# Design review: a helical minibinder for ribosomal RNA small subunit methyltransferase E

An isoleucine stands out at this site, a hydrophobic side chain in a loop crowded with charged ones. It belongs to the target, ribosomal RNA small subunit methyltransferase E from Bacteroidota.

Target sequence: MQLFYQPDIDDSQSEVHFDKEESRHLIRVLRKKVGDSLSVTDGKGGLFTVEVTLADDKRSQGRIVRVSKQAKPDATLEIGIAPTKLNDRMEWFLEKSTEIGIHTISPIICDRSERRILKLARMERIIVSAAKQSLKHIFPKIQDQLSFEEYIKKDWPVNTQLFIAHCGESPRKLLNDQLQTGRPVVVLIGPEGDFTPKEVDLALKVGFEPVSLGKSRLRTETAGIVACHLFNLANP

The 81-residue starting minibinder: DATAEELIEVYEDIAEDAQELAEEFEEFAKNFREYVQTKDGGLRRHLRGQLKRLMRKIVRHKRILMREMRRGEKRLMKYLA

Predicted starting complex, target first:
Amino acid sequence: MQLFYQPDIDDSQSEVHFDKEESRHLIRVLRKKVGDSLSVTDGKGGLFTVEVTLADDKRSQGRIVRVSKQAKPDATLEIGIAPTKLNDRMEWFLEKSTEIGIHTISPIICDRSERRILKLARMERIIVSAAKQSLKHIFPKIQDQLSFEEYIKKDWPVNTQLFIAHCGESPRKLLNDQLQTGRPVVVLIGPEGDFTPKEVDLALKVGFEPVSLGKSRLRTETAGIVACHLFNLANP
Amino acid sequence: DATAEELIEVYEDIAEDAQELAEEFEEFAKNFREYVQTKDGGLRRHLRGQLKRLMRKIVRHKRILMREMRRGEKRLMKYLA
């Protein structure tokens, strides 16, 4: 099944227009003909079943024949993650967290971060590609980068669980044991050099709870994926 | 040195995004020319929908590119200072 992405789809109209790239793909790759069906999502919970009405390799058109809407869940995962030094590790995280299930990705620039300039447009394209391939109808959002201090001082929704994952020798609580079903969750994941003690202290003061992801030391991108998986197990 | 490499990558991505946007304007202009020239009501209606969709896409990509350019310039000027 191939999923097309049109964030600007107008569901007040029955007609759907495909641009040059979309048209080439559906005609030449998917070999669609008039009368064939295909799927379009707006990335905001909408799934549109579209019947092809004009098969043109530059300007195809279809008609919406079914609309399905996915409600935004009460339980959401936001990961505040330090950008990895190597772009391919960050891109891997974006791809796999989207596949597993995540709602918001927030790059945080920490004291020990080596990479401090992000390619947000490229990161969004990777998320879109991964969401299409894993047939998501609500696409994850990537936020503008913030400093660590700016990020932790945000006004969080009332019932949000706030966690900071770090490699300190003394965290008593596993994230898996602390996750509560049905609540929004924020997890902070640090750079390769971990959060500084000062950063951890600041997060604790504003209400973040320290957690462990297990005994093994994990790369930043791996820690992020573990947090995604644990959240999704707690919120099936 | 690492900062310079990051800035080079940023400007390489900006160049790719600017090229994509230019291609989108070319497609818009071709469809708009045909829209102006055609008298067939069905084709005109179809082209109108295509033009509206293309312009929404162009506006979105323009906003993204302008944001990238502003952030890139800010960091570049700090690096060159």

All structures here are computed, as is every verdict on whether a mutation helps, harms or spares binding; nothing is measured.

Both binder helices reach the target loop around I117. Helix 2 also runs past a second target region, formed by H17, F18, D19 and R59. Each design is made from the incumbent, the best design so far, and compared with it.

## Helix 2, from the H17 patch to the I117 loop

Q50→Y scores far above the starting design. The binder's glutamine lies against target H17 and R59 and hydrogen-bonds to the F18 backbone, whereas the tyrosine keeps only the R59 contact. An aromatic ring offers a broad face to an arginine, which may explain the gain. Distant changes could also contribute, as binder E6 and R71 pick up hydrogen bonds to the backbones of target R116 and L118, respectively. This design becomes the incumbent.

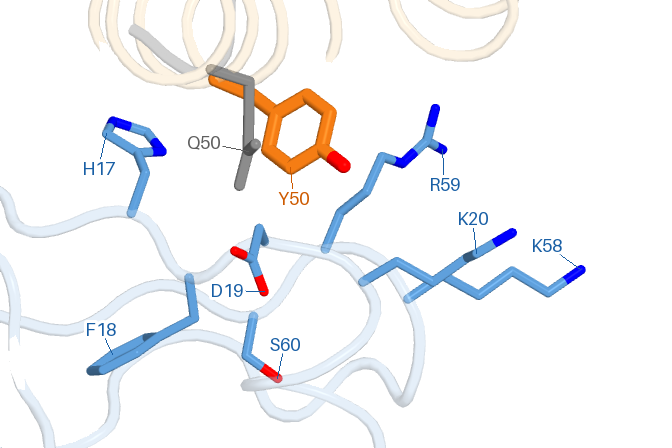
Q50→Y with target H17, F18, D19, K20, K58, R59 and S60, showing the old side chain in gray, the new one in orange and target residues in blue. These views use one predicted model apiece and draw its polar contacts as dashes; the text goes by what most predictions agree on, which may be fewer bonds.

R75→T, near the end of helix 2, gives a poorer predicted binder. Either side chain touches target I117, but nearby binder R71 loses its packing against target L120 and D144. The cost may therefore be indirect, and R75 stays.

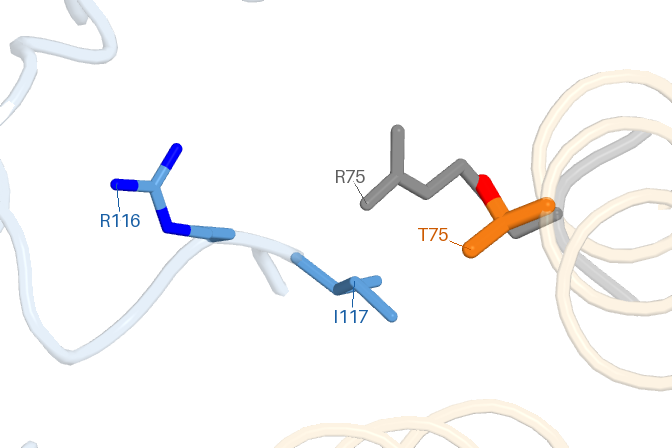
R75→T beside target R116 and I117.

With R53→F, the modelled interaction gets stronger. The arginine forms salt bridges with target D8 and E22, touches Q6 and hydrogen-bonds to the H17 backbone. Phenylalanine gives these up and settles against H17, F18 and D19. Covering this patch with a ring seems to be worth more than the charge pairs, which must compete with water. F53 is carried forward with Y50.

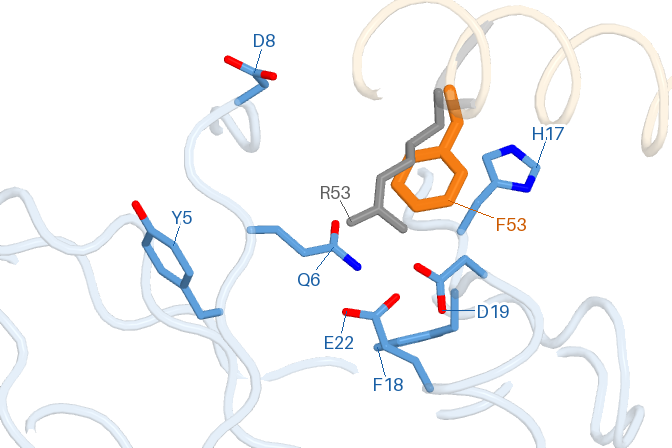
R53→F among target residues including Q6, D8, H17, F18, D19 and E22.

R75→E scores level with the incumbent and is not kept. Glutamate still rests against target I117 despite the reversed charge. A positive charge thus appears unnecessary here, and its removal is unlikely to explain the threonine result.

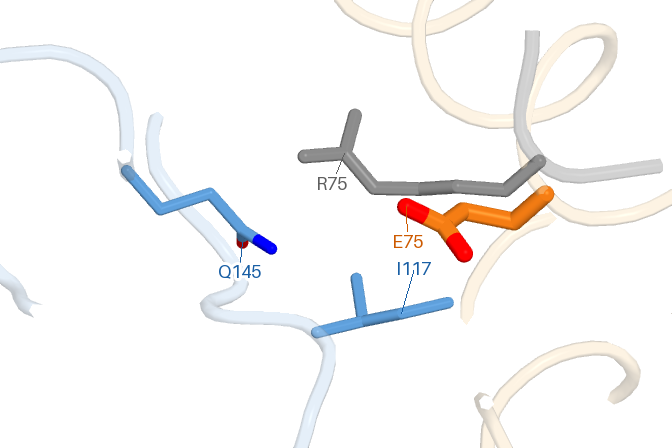
R75→E with target I117 and Q145.

## The N-terminus and the R59 edge

D1→M has essentially no predicted effect. The binder's first residue sits in a loop and only grazes target R116, whether acidic or hydrophobic. The incumbent stands.

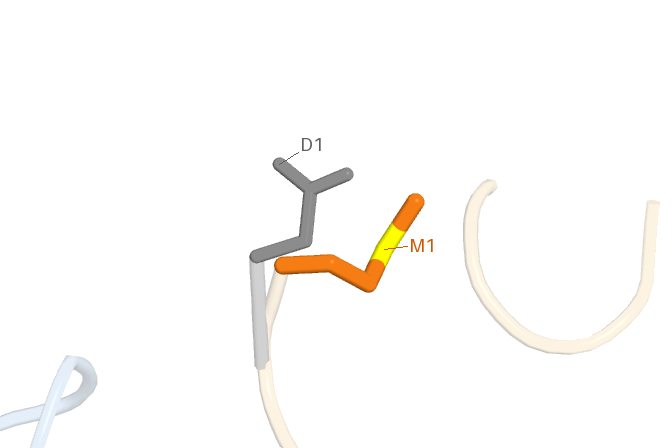
D1→M, with no target residue near enough to be drawn.

H46→T leaves the modelled interaction about as strong as before. This helix 2 histidine contacts target L54, R59 and Q61, with hydrogen bonds to Q61 and the R59 backbone. The shorter threonine hardly reaches H17, L54 and Q61. The histidine looks well connected, yet its contacts apparently add little net benefit. H46 remains in the incumbent.

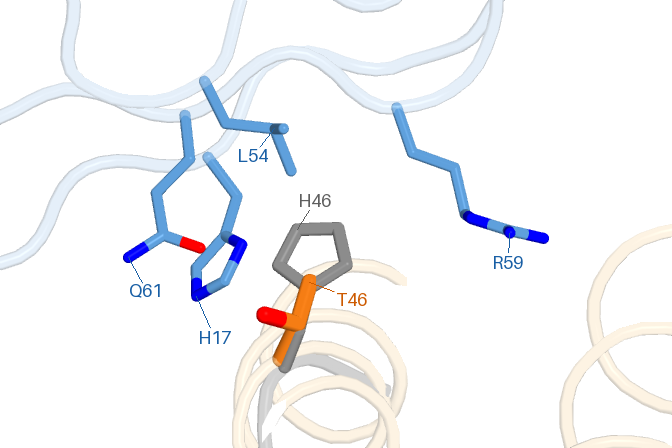
H46→T facing target H17, L54, R59 and Q61.

## The surface from K119 to R125

For D13→I, in helix 1, the predicted effect is strongly negative. The aspartate's salt bridge to target K119 gives way to nonpolar contact with K119 and R122. Binder E9 gains a salt bridge to K119, but binder E6 loses its packing with target R116 and its hydrogen bonds to the R116 and I117 backbone. The β-branched isoleucine may shift how helix 1 meets the loop. It is not kept.

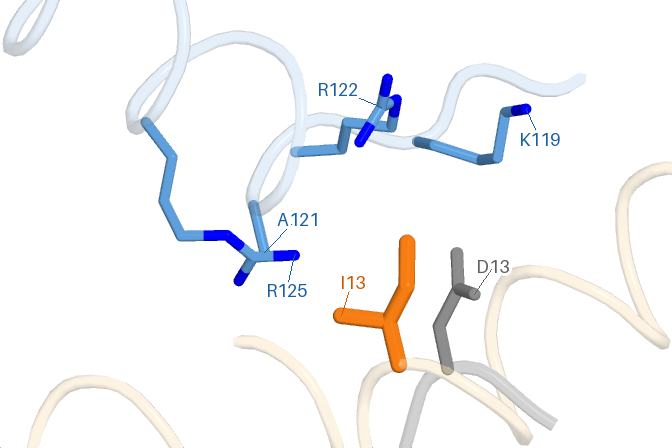
D13→I against target K119, A121, R122 and R125.

D13→A/L43→R scores about the same as the incumbent. Alanine also gives up the salt bridge but stays in contact with target K119, while binder E9 gains a hydrogen bond to target N87. On helix 2, a leucine that skims target R59 becomes a like charge close to it. Unless these effects offset each other, the D13 salt bridge looks dispensable, suggesting that isoleucine's problem is its shape. Neither mutation is retained.

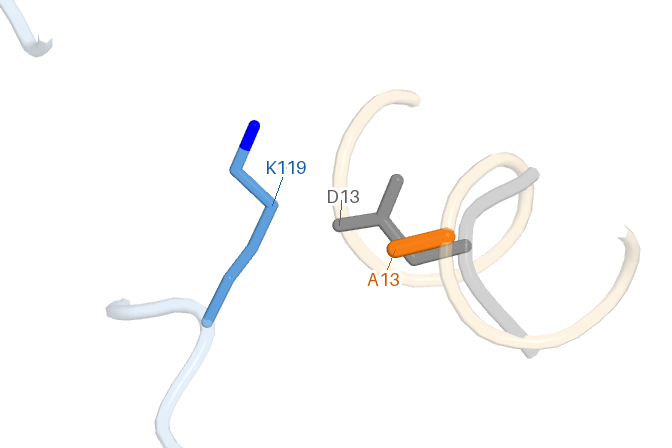
D13→A next to target K119.

A2→D/E68→T is a much poorer predicted binder. Binder A2 touches target I117, whereas aspartate puts a negative charge near target E114. On helix 2, E68 lies against target A121, while threonine only brushes L118, K119 and L120. The salt bridges from binder D13 to target K119 and binder R67 to target E124 also disappear. Repulsion and lost reach are both plausible causes, and this design cannot separate them. The incumbent is unchanged.

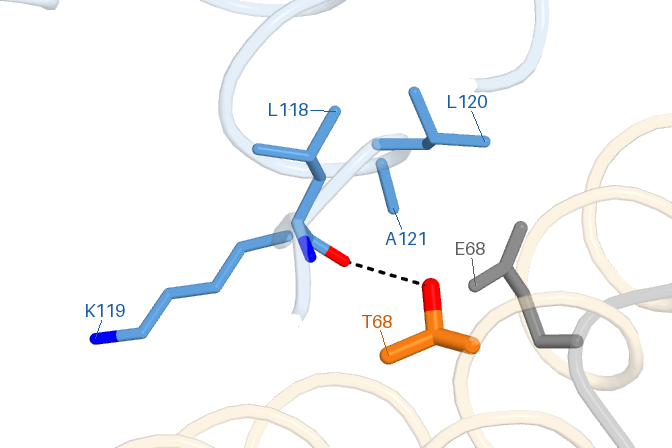
E68→T alongside target L118, K119, L120 and A121.

D13→Y/D17→L has a positive predicted effect. Tyrosine spreads across target K119, A121 and R122, where the long stems of the basic residues offer a ring some nonpolar surface. Leucine drops the D17 salt bridge to target R125 and makes only glancing contact, but binder E20 takes over that pairing. The wider coverage by Y13 is a plausible explanation, although neither mutation is tested alone. Both join Y50 and F53 in the incumbent.

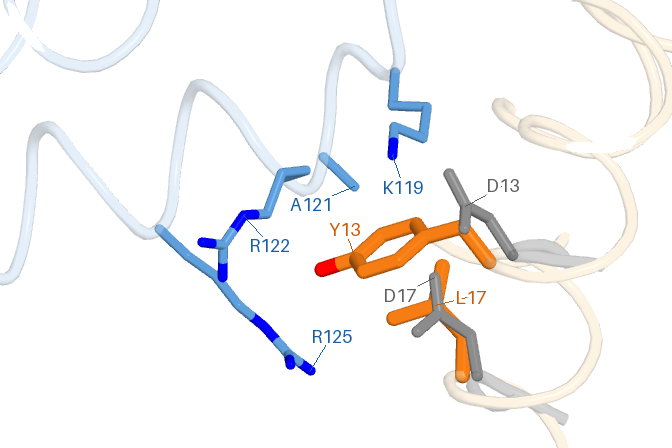
D13→Y/D17→L with target K119, A121, R122 and R125.

## The R115 loop and the middle of helix 2

With E6→M, the modelled interaction gets much weaker. This helix 1 glutamate lies against target R115 and I117, forms a salt bridge with R115 and hydrogen-bonds to the R116 backbone. Methionine keeps only the I117 contact. Binder A2 and V10 also lose touch with I117, and binder E9 switches its salt bridge from R115 to K119. The carboxylate probably helps hold the helix in register with the loop, and E6 stays.

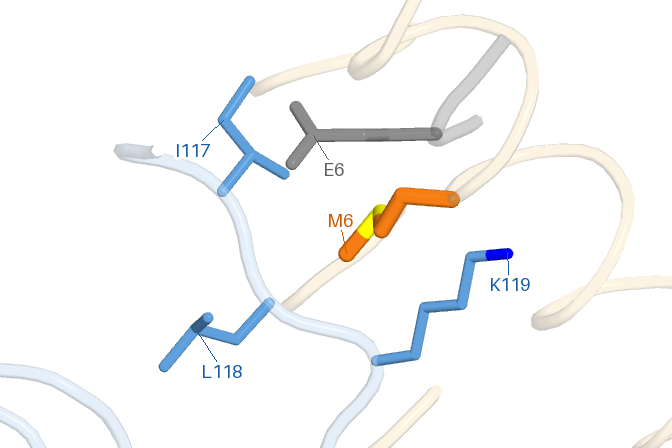
E6→M near target I117, L118 and K119, with the old binder laid onto the new pose.

R56→G makes no clear difference to predicted binding. The helix 2 arginine leans on target D8, which glycine scarcely reaches. Since the whole side chain can go, this contact seems peripheral. The incumbent keeps R56.

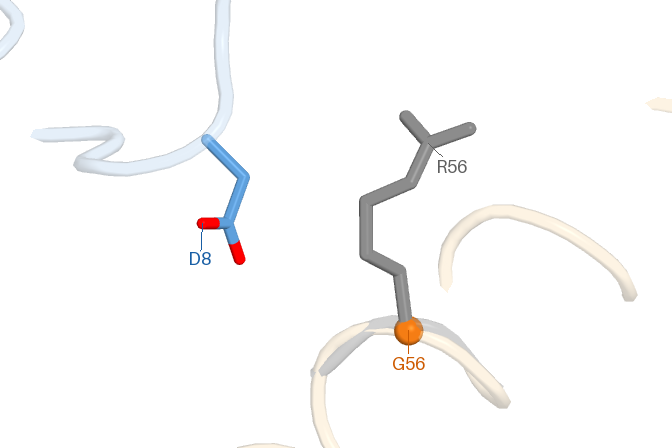
R56→G opposite target D8.

E6→I/G49→Y scores far below the incumbent and is set aside. The variant cannot be placed reliably on the target, so its contacts are unknown. Isoleucine cannot supply the polar bonds of binder E6, and a penalty for that would agree with the methionine result. However, tyrosine also adds bulk where binder G49 just approaches target H17, so either mutation or both may be responsible.

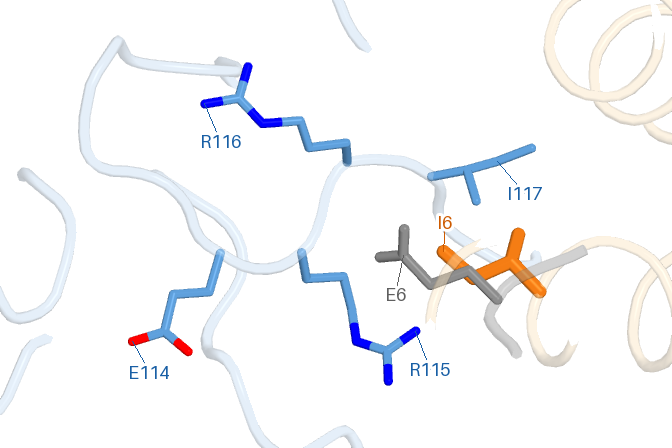
E6→I by target E114, R115, R116 and I117, with the variant laid onto the earlier design's pose.

The predicted effect of E9→Y is negative. One turn along the helix from E6, this glutamate hydrogen-bonds to target N87 and pairs with R115. Tyrosine does neither and merely skims target K119, while binder E6 loses its own salt bridge to R115. The neighbouring glutamates seem to work together at this basic loop, and E9 is retained.

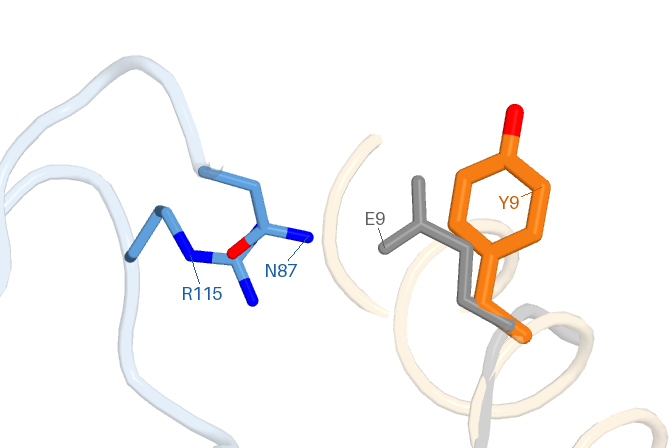
E9→Y with target N87 and R115.

## The H17 patch and the ends of the binder

Y50→F is about as good a predicted binder as the incumbent. Both rings sit against target H17, D19 and R59, but phenylalanine lacks the hydrogen bond that tyrosine makes to the target K58 backbone in this incumbent. The ring therefore appears to supply most of the benefit, with the hydroxyl optional. Y50 stays.

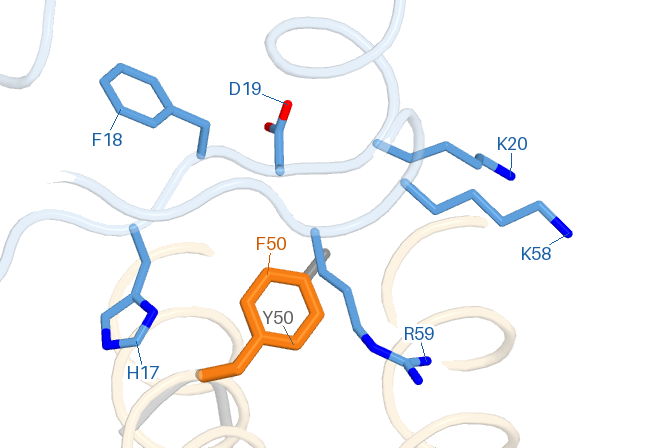
Y50→F amid target H17, F18, D19, K20, K58 and R59.

D1→L/R75→P scores on a par with the incumbent and is not adopted. Leucine, like aspartate, is at the limit of contact with target R116, and proline preserves the contact with target I117. Proline usually disrupts a helix, but may be tolerated this near the chain's end. Direct contacts do not explain why position 75 accepts proline and glutamate but fares worse with threonine.

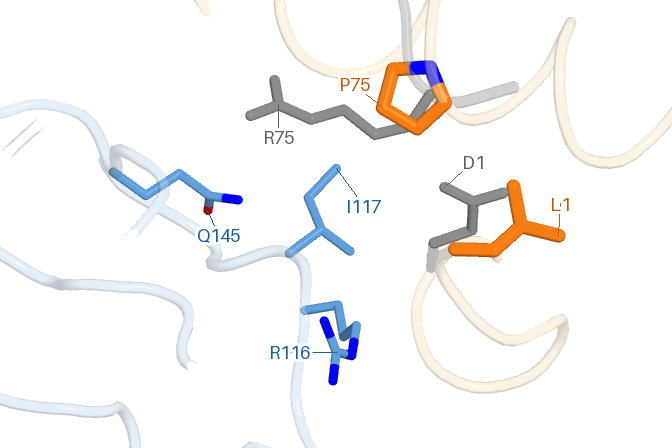
D1→L/R75→P with target R116, I117 and Q145.

D1→N is neutral in its predicted effect. Asparagine removes the charge and remains only marginally in touch with target R116, much like methionine and leucine at this position. The incumbent holds.

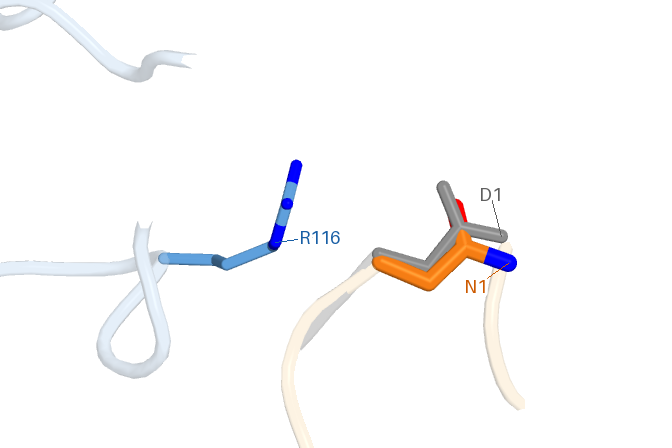
D1→N near target R116.

## The whole interface

The best design overall is D13→Y/D17→L/Q50→Y/R53→F. It scores far above the start, and its interface is predicted with confidence.

Final sequence: DATAEELIEVYEYIAELAQELAEEFEEFAKNFREYVQTKDGGLRRHLRGYLKFLMRKIVRHKRILMREMRRGEKRLMKYLA

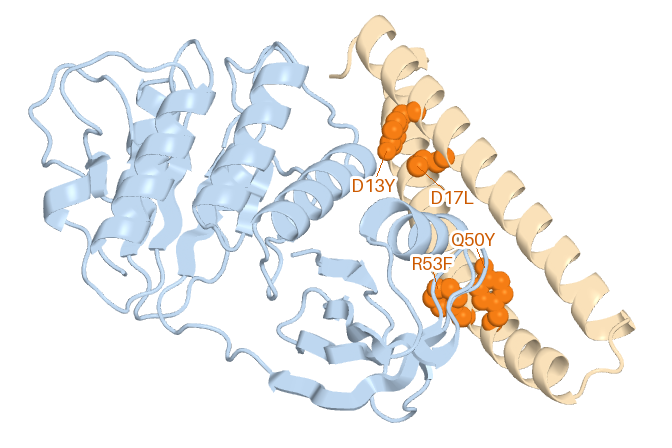
The final complex, with the target in pale blue, the binder in pale orange and the side chains that differ from the start as orange spheres.

The predictions favor aromatic side chains in the middle of binder helix 2: tyrosine or phenylalanine at 50, against target H17, D19 and R59, and phenylalanine at 53, over H17, F18 and D19. On helix 1 they favor Y13 together with L17, with the ring covering target K119, A121 and R122 and binder E20 pairing with R125.

At the loop around target I117, the preference is for acidic groups beside small hydrophobic ones. Binder E6 and E9 engage target R115, the R116 backbone and N87, while binder A2 and V10 meet I117. Binder R67, E68 and R71 add contacts around target L120, though none is tested alone. Binder positions 1, 46 and 56 tolerate the substitutions tried and appear to carry little of the interface.

The changes to avoid in the binder are hydrophobic or aromatic replacements for E6 and E9, isoleucine at 13, threonine at 75 and the A2→D/E68→T combination. Overall, predicted binding is best with rings covering the H17 patch and the surface beside K119, and glutamates holding the R115 loop.